# Mutating a nanobody against Enterococcus UPF0223 protein UAS_00850

The target is the Enterococcus UPF0223 protein UAS_00850.

Target sequence: MQEYQYPLDLDWSTSEMVVVMKMWEVLEAANEEGVQVADFLQAYQKFKEVVPAIGEERRLGREFEKSSGYSLYHTVKAVKEQGTGRFKMGGETKKGRKK

Starting nanobody, numbered sequentially along the chain: QVQLVESGGGLVQAGGSLRLSCAVSGRTSDIFAMGWFRQAPGKEREFVATIFVEYGVTLYADSVKGRFTISRDTAKNMVFLQMNSLKIEDTALYYCAVLADASDYPLTRYRLYDYWGQGTQVTVSS

Folding the sequences together gives this model.
């Protein structure tokens, strides 16, 4: 069974919540079946419009990683380094890590 | 187009539990989120909890977090609110509500919601 929830902030508008939920969805895809780099980066750009402060991004990313095992920081870095095509996070940083 | 009927309210002692149910009928394809609000005498309608349809994400008011759980039975078109560790200040008329679309407003604004039930009374005694 799925055992974790997407982090959201009640102070966001419902439209902003949709943007942030999309960020978590593409982050999962990048760590599971894979995602197009362009789609991931578009979702990330829109996410940064809702969460422009790096401190808040880091807090939300750590909250999601605690429950999912997927790192927003490391995934964004790896996607940007690849730059194009289809991306899938590999190695031991995937869903096999501690909750 | 969407009809909501709450049930499960009643009188309960402080520290007790109740489970509220909301039967949802009509055009359920027009639902973005479903939630619970409550209104105590002399107060404005206040946000309690919401569940988003697409992702199943749940959100709670700080005053109920850890004590209340919203859930959904998609097969039965039911939404539930499990209320544990009830306090006297939880006494209120509880409403089920449906939000049809996302907007520029937060979930806590009750005027955002498109459809409402008639409410079910929860009374917590000492």
């Amino acid at each position: 069974m799925q055992e974790y929830q997407y982090p959201l902030d009640l102070d966001w508008s419902t439209s902003e919540m949709v943007v942030v939920m999309k960020m978590w969805e593409v982050l999962e895809a990048a760590n599971e079946e894979g995602v197009q780099v362009a789609d991931f980066l578009q979702a990330y750009q829109k996410f940064k419009e809702v969460v422009p402060a790096i401190g808040e991004e880091r807090r939300l990313g750590r909250e999601f990683e605690k429950s999912s095992g997927y790192s927003l920081y490391h995934t964004v870095k790896a996607v940007k380094e690849q730059g194009t095509g289809r991306f899938k996070m590999g190695g031991e940083t995937k869903k096999g890590r501690k909750k | 187009q969407v009809q909501l009927v709450e049930s499960g309210g009643g009188l309960v002692q402080a520290g007790g539990s109740l489970r509220l149910s909301c039967a949802v009928s009509g055009r359920t394809s027009d639902i973005f989120a479903m939630g619970w609000f409550r209104q105590a005498p002399g107060k404005e309608r206040e946000f309690v909890a919401t569940i988003f349809v697409e992702y199943g994400v749940t959100l709670y008011a700080d005053s109920v977090k850890g004590r209340f759980t919203i859930s959904r039975d998609t097969a039965k078109n039911m939404v539930f609110l499990q209320m544990n560790s009830l306090k006297i200040e939880d006494t209120a008329l509880y409403y089920c509500a449906v939000l049809a679309d996302a907007s520029d407003y937060p979930l806590t604004r009750y005027r955002l919601y498109d459809y409402w039930g008639q409410g079910t009374q929860v009374t917590v005694s000492s």

All structures and binding outcomes here are computed predictions, and none comes from an experiment.

## Step 1: G56S, S103Y

With G56S in CDR2 and S103Y in CDR3, the nanobody is a poorer predicted binder than the starting design, which remains the incumbent. Binder Gly56 grazes target Gln5, whereas serine makes no lasting contact. Binder residue 103 hydrogen-bonds to target Thr14 and Ser15 through its backbone, so tyrosine keeps those bonds but adds nothing. The contacts do little to explain the decline.

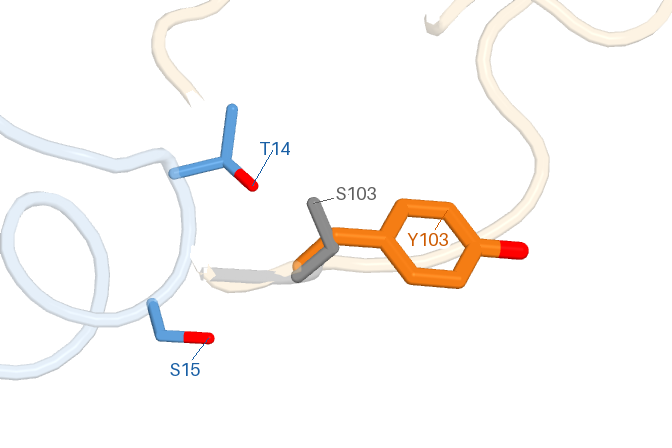
S103Y beside target Thr14 and Ser15, with the old side chain in gray, the new one in orange and target residues in blue. Dashes in these pictures mark polar contacts in a single prediction; the description keeps to bonds found in a majority of the models.

## Step 2: Y55N, L59H, A102P

Computed binding goes down sharply when Y55N and L59H in CDR2 join A102P in CDR3. The variant has no reliably modelled complex. In the incumbent, Tyr55 lies against target Tyr6, Met21 and Glu25, Leu59 against target Leu8, Leu10 and Met17, and Ala102 against target Thr14. Polar replacements may suit the largely greasy CDR2 sites poorly, though no mutation can be singled out.

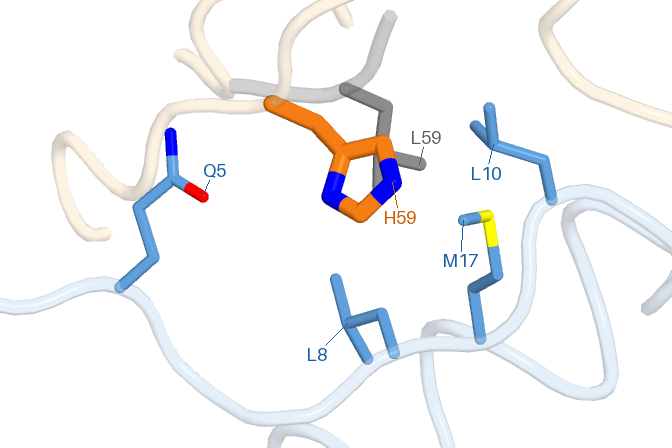
L59H with target Gln5, Leu8, Leu10 and Met17.

## Step 3: L99K, A102G

The CDR3 pair L99K and A102G underperforms in silico. Binder Leu99 only brushes target Thr14, and lysine loses even that. Glycine at 102 lacks the methyl group that rests on the same threonine. Binder Asp104 gains hydrogen bonds to target Ser13 and Thr14, but binder Phe32 leaves target Val18 and binder Tyr55 loses its hydrogen bond to target Glu25. The new polar contacts apparently do not repay the losses.

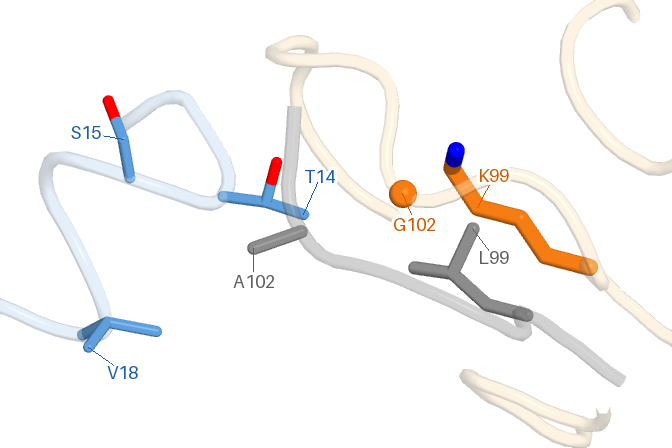
A102G and L99K near target Thr14, Ser15 and Val18.

## Step 4: F52Y, Y55R, L99I

F52Y and Y55R in CDR2, with L99I in CDR3, give a much poorer predicted binder. Its placement on the target is uncertain. The incumbent's Phe52 sits among target Leu8, Met17 and Met21, where a hydroxyl might find no partner. Arginine at 55 could in principle pair with target Glu25, but it gives up the ring that meets target Tyr6 and Met21. Either change could matter, and L99I is not ruled out.

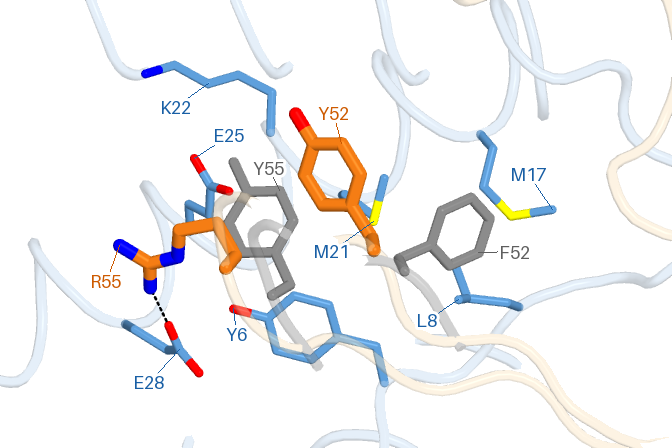
Y55R and F52Y with target Tyr6, Leu8, Met17, Met21, Lys22, Glu25 and Glu28.

## Step 5: G56H, Y105P

Combining G56H in CDR2 with Y105P in CDR3 sends computed binding far down. No dependable arrangement of the chains emerges. Binder Tyr105 hydrogen-bonds to target Thr14 through its backbone, and proline, which lacks an amide hydrogen and restricts the chain, may disrupt that pairing. Histidine at 56 could also strain CDR2 by replacing a flexible glycine.

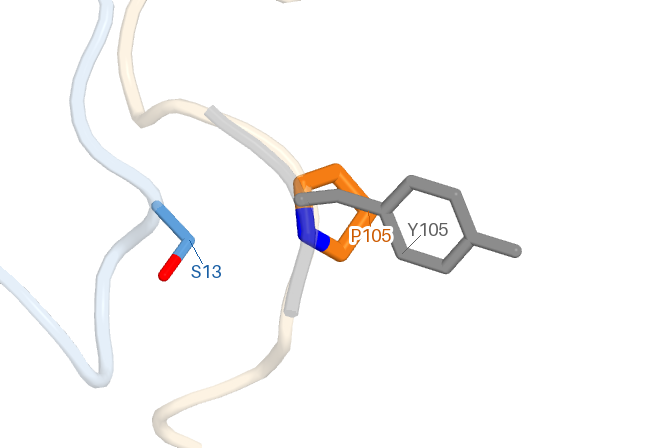
Y105P near target Ser13.

## Step 6: V57T, A102P, Y105H

A variant carrying V57T in CDR2 and A102P and Y105H in CDR3 outperforms the incumbent in silico and takes its place. Binder Thr57 stays against target Tyr6 but gives up valine's contact with target Leu8. Binder Pro102 reaches target Val18 as well as Thr14, and binder His105 preserves the backbone bonds to Thr14. Proline's broader, stiffer surface is a plausible contributor, though it is not tested alone. Its presence here suggests that the CDR2 mutations were the trouble in step 2.

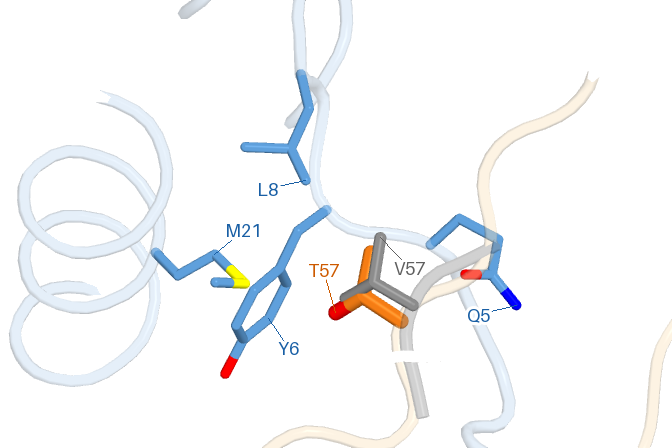
V57T with target Gln5, Tyr6, Leu8 and Met21.

## Step 7: Y55W, S103T

Adding Y55W in CDR2 and S103T in CDR3 makes a better predicted binder, the new incumbent. Binder Trp55 keeps target Tyr6 and Met21 and extends to Val18, although it no longer lies against Glu25. Binder Thr103 adds a side-chain hydrogen bond to target Thr14, while some backbone bonding to that residue from binder positions 103 and 105 disappears. The wider ring and the newly engaged hydroxyl may both help.

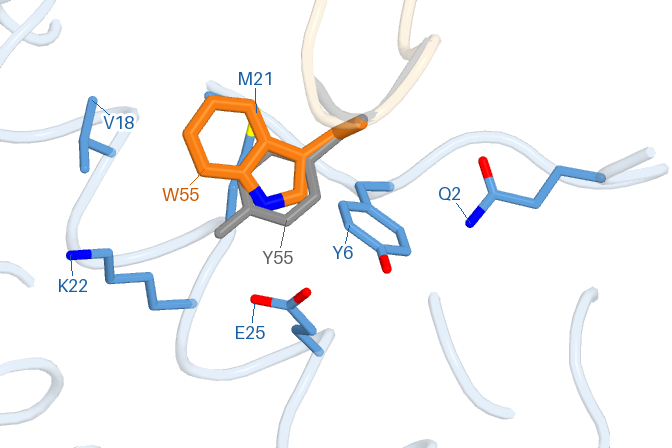
Y55W with target Gln2, Tyr6, Val18, Met21, Lys22 and Glu25.

## Step 8: T58S, Y113W

Computed binding goes up with T58S in CDR2 and Y113W in CDR3, and both are carried forward. Binder residue 58 keeps its backbone hydrogen bond to target Gln5, and neither aromatic at 113 steadily touches the target. The gains lie elsewhere: binder Phe32 reaches target Met21, binder Trp55 hydrogen-bonds to target Glu25, and binder Leu107 meets target Leu10. A subtle resettling of the loops could be responsible.

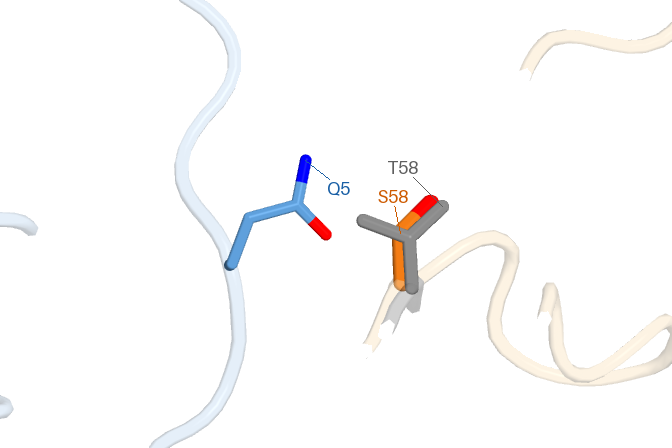
T58S beside target Gln5.

## Step 9: S58D, L107Y

S58D in CDR2 together with L107Y in CDR3 underperforms the incumbent by a wide margin in silico. The complex can no longer be modelled with confidence. Binder Leu107 fits between target Leu10, Thr14 and Met17, a space that may not accept a long, rigid tyrosine. Aspartate at 58 also brings charge next to the backbone bond with target Gln5.

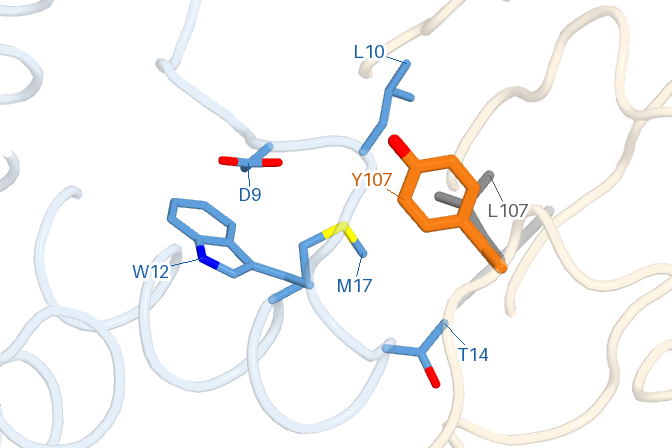
L107Y with target Asp9, Leu10, Trp12, Thr14 and Met17.

## Step 10: F52L, L99M

The nanobody becomes a poorer predicted binder with F52L in CDR2 and L99M in CDR3. Binder Met99 makes firmer contact with target Thr14, but binder Leu52 only skims target Leu8 and Met17 and misses Met21. Binder Phe32 also loses target Met21, and binder Trp55 loses target Tyr6 and Lys22. Leucine is hydrophobic but seems unable to replace the broad phenyl ring, which may support its aromatic neighbours.

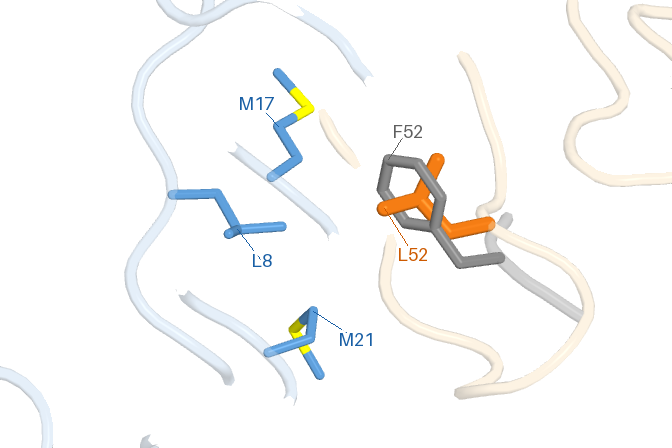
F52L with target Leu8, Met17 and Met21.

## Step 11: F52V, P102G

Computed binding goes down steeply after F52V in CDR2 and P102G in CDR3. Binder Val52 retains only a faint touch on target Leu8, and binder Gly102 abandons target Thr14 and Val18. As in step 3, glycine at 102 coincides with new hydrogen bonds from binder Asp104 to target Ser13 and Thr14. These evidently cannot offset the missing nonpolar surface.

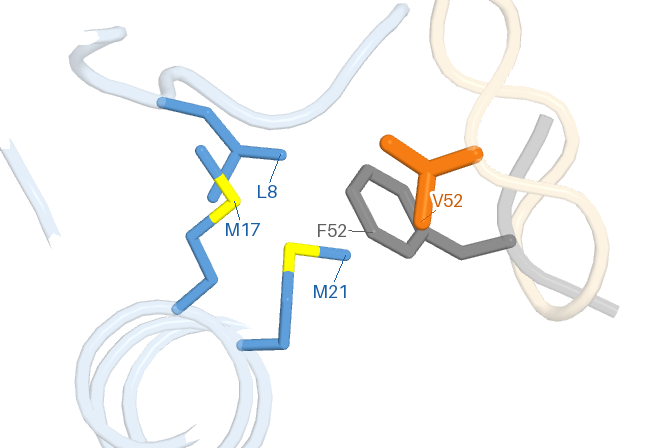
F52V with target Leu8, Met17 and Met21.

## Step 12: F52L, T103W, P106R

F52L in CDR2, now with T103W and P106R in CDR3, yields a far poorer predicted binder. Binder Leu52 again falls short of target Met21. Binder Trp103 loses threonine's side-chain bond to target Thr14 and its backbone bonds to Ser15, and binder Pro102 slips off target Val18. At binder position 106, arginine replaces proline's light contact with a salt bridge to target Asp11, which does not rescue the variant. The drop exceeds that of step 10, hinting at a further cost in CDR3.

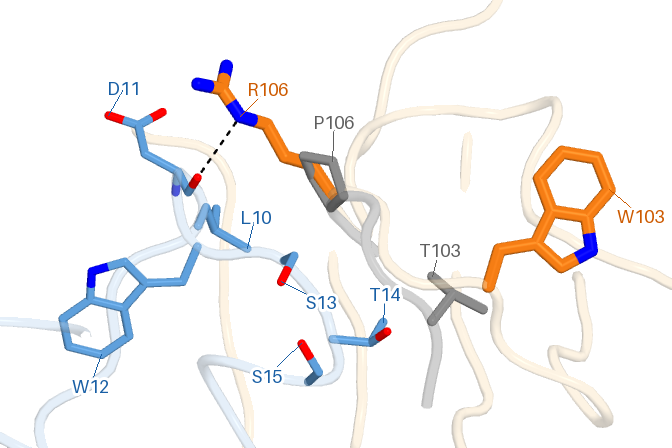
P106R and T103W with target Leu10, Asp11, Trp12, Ser13, Thr14 and Ser15.

## Step 13: F32Y, F52T, L107I

In silico, F32Y in CDR1, F52T in CDR2 and L107I in CDR3 together underperform badly. Binder Tyr32 keeps phenylalanine's contacts with target Thr14, Val18 and Met21. Binder Thr52, however, loses target Leu8 and Met17, and binder Ile107 loses target Leu10. Hydrogen bonds from binder Trp55 to target Glu25 and from binder Thr57 to target Gln5 and Tyr6 also vanish. Thinner hydrophobic contact at 52 and 107 is the likeliest explanation.

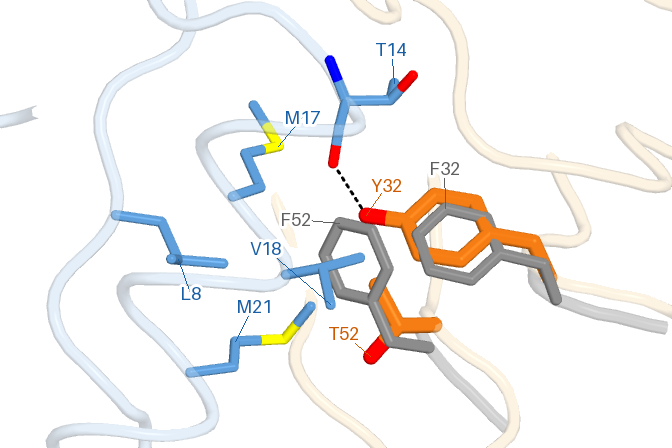
F32Y and F52T with target Leu8, Thr14, Met17, Val18 and Met21.

## Step 14: F32I, L59F, P102F

With F32I in CDR1, L59F in CDR2 and P102F in CDR3, computed binding goes down heavily. The variant finds no convincing position on the target. All the new side chains are hydrophobic, which points to shape. Phenylalanine may crowd target Leu8, Leu10 and Met17 at binder position 59, or target Thr14 and Val18 at 102, while isoleucine at 32 may cover less than the ring it replaces.

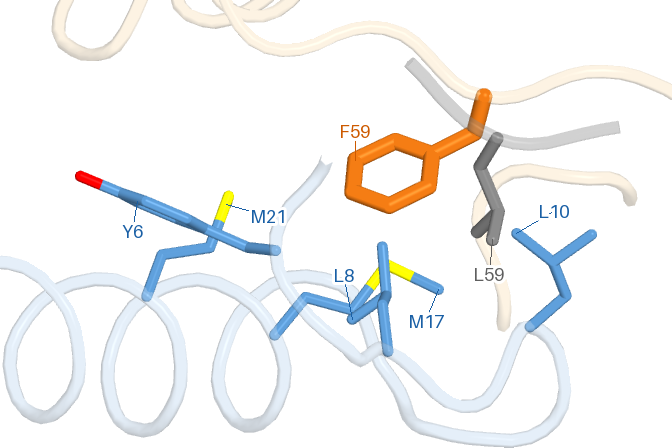
L59F with target Tyr6, Leu8, Leu10, Met17 and Met21.

## Step 15: T57I, P106E

T57I in CDR2 and P106E in CDR3 produce a markedly poorer predicted binder. In the incumbent, Thr57 hydrogen-bonds to target Gln5 and the backbone of Tyr6. Isoleucine touches target Gln2 and Tyr6 but has no hydroxyl to make those bonds. Binder Glu106 lies against target Asp11, where like charges may repel. Binder Phe32 and Trp55 lose contacts too, suggesting that the disturbance spreads.

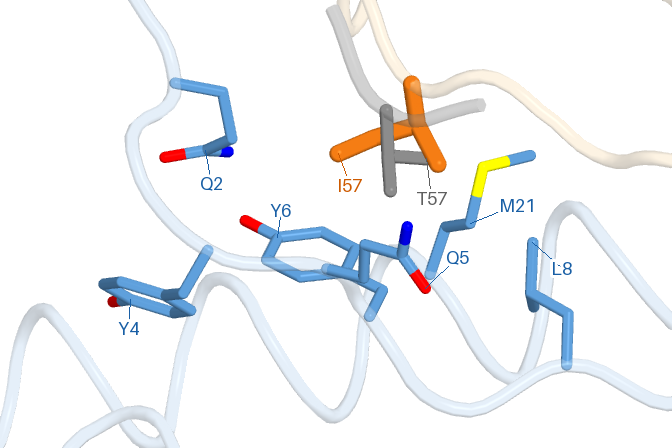
T57I with target Gln2, Tyr4, Gln5, Tyr6, Leu8 and Met21.

## Step 16: T57I, L107E

Paired with L107E in CDR3, the CDR2 mutation T57I strongly underperforms in silico. No trustworthy model of the complex results. Besides removing the hydroxyl at 57, the variant puts a carboxylate where binder Leu107 meets target Leu10, Thr14 and Met17. Burying charge among these mostly nonpolar groups is probably costly.

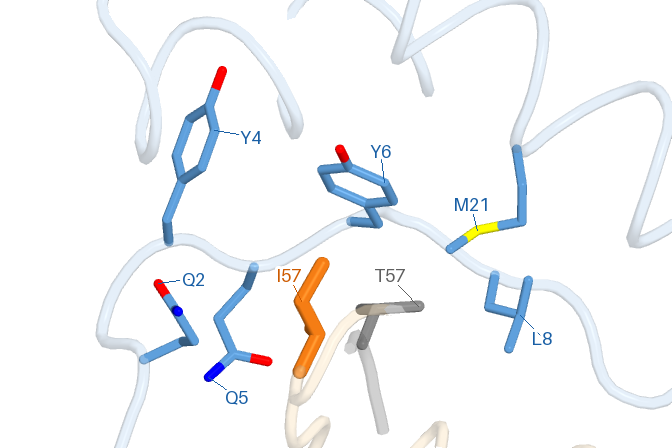
T57I among target Gln2, Tyr4, Gln5, Tyr6, Leu8 and Met21.

## Step 17: F32N, L99I

Computed binding goes down a long way with F32N in CDR1 and L99I in CDR3. Binder Asn32 hardly reaches target Thr14 and Val18 and loses Met21, while binder Ile99 brushes Thr14 much as leucine does. Binder Trp55 and Thr57 also lose their hydrogen bonds to the target. Removal of the ring at 32 looks like the main cause, although it is not isolated.

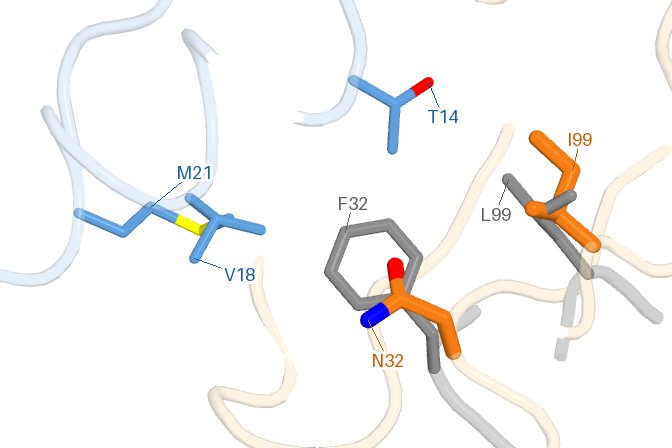
F32N and L99I with target Thr14, Val18 and Met21.

## The resulting design

The best design is the incumbent from step 8, carrying Y55W, V57T, T58S, A102P, S103T, Y105H and Y113W. It is a far better predicted binder than the starting nanobody, and its interface is modelled with confidence.

Final sequence: QVQLVESGGGLVQAGGSLRLSCAVSGRTSDIFAMGWFRQAPGKEREFVATIFVEWGTSLYADSVKGRFTISRDTAKNMVFLQMNSLKIEDTALYYCAVLADPTDHPLTRYRLWDYWGQGTQVTVSS

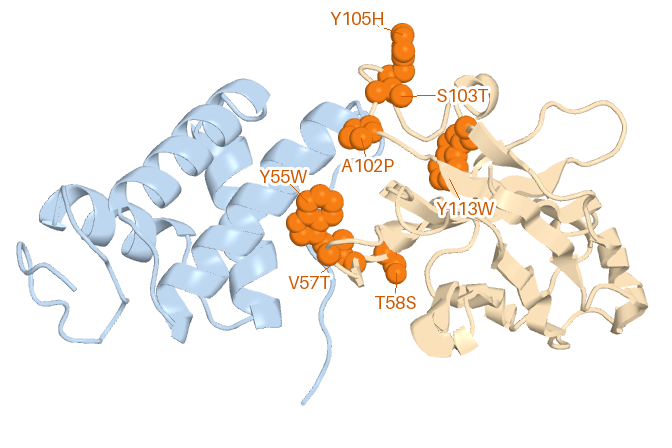
The final complex, with the target in pale blue, the binder in pale orange and side chains that differ from the start as orange spheres.

## What the predictions favor

The predictions favor close hydrophobic cover of the target's helical Thr14, Met17, Val18 and Met21 and its loop residues Tyr6, Leu8 and Leu10. The binder supplies it with aromatic rings at 32, 52 and 55, leucines at 59 and 107, a compact proline at 102, and framework Phe47 against target Leu10. Phe52 has the most support, since every variant that replaces it fares worse.

At the edges, the predictions favor small hydroxyl side chains and an available backbone. Binder Thr57 and Ser58 engage target Gln5, with Thr57 also reaching Tyr6. Binder Thr103 and His105 bond to target Thr14, and Thr103 to Ser15 as well. Binder Trp55 adds a hydrogen bond to target Glu25, while binder Glu54 lies near that same negative charge, a possible liability left untested.

The patterns to avoid are shrinking the aromatics, placing bulk, polarity or charge at binder positions 59 and 107, and using glycine at 102 or proline at 105. New polar contacts around target Asp11 and Ser13 never make up for lost hydrophobic fit in these models. Because every step combines mutations, each single-position preference remains an inference.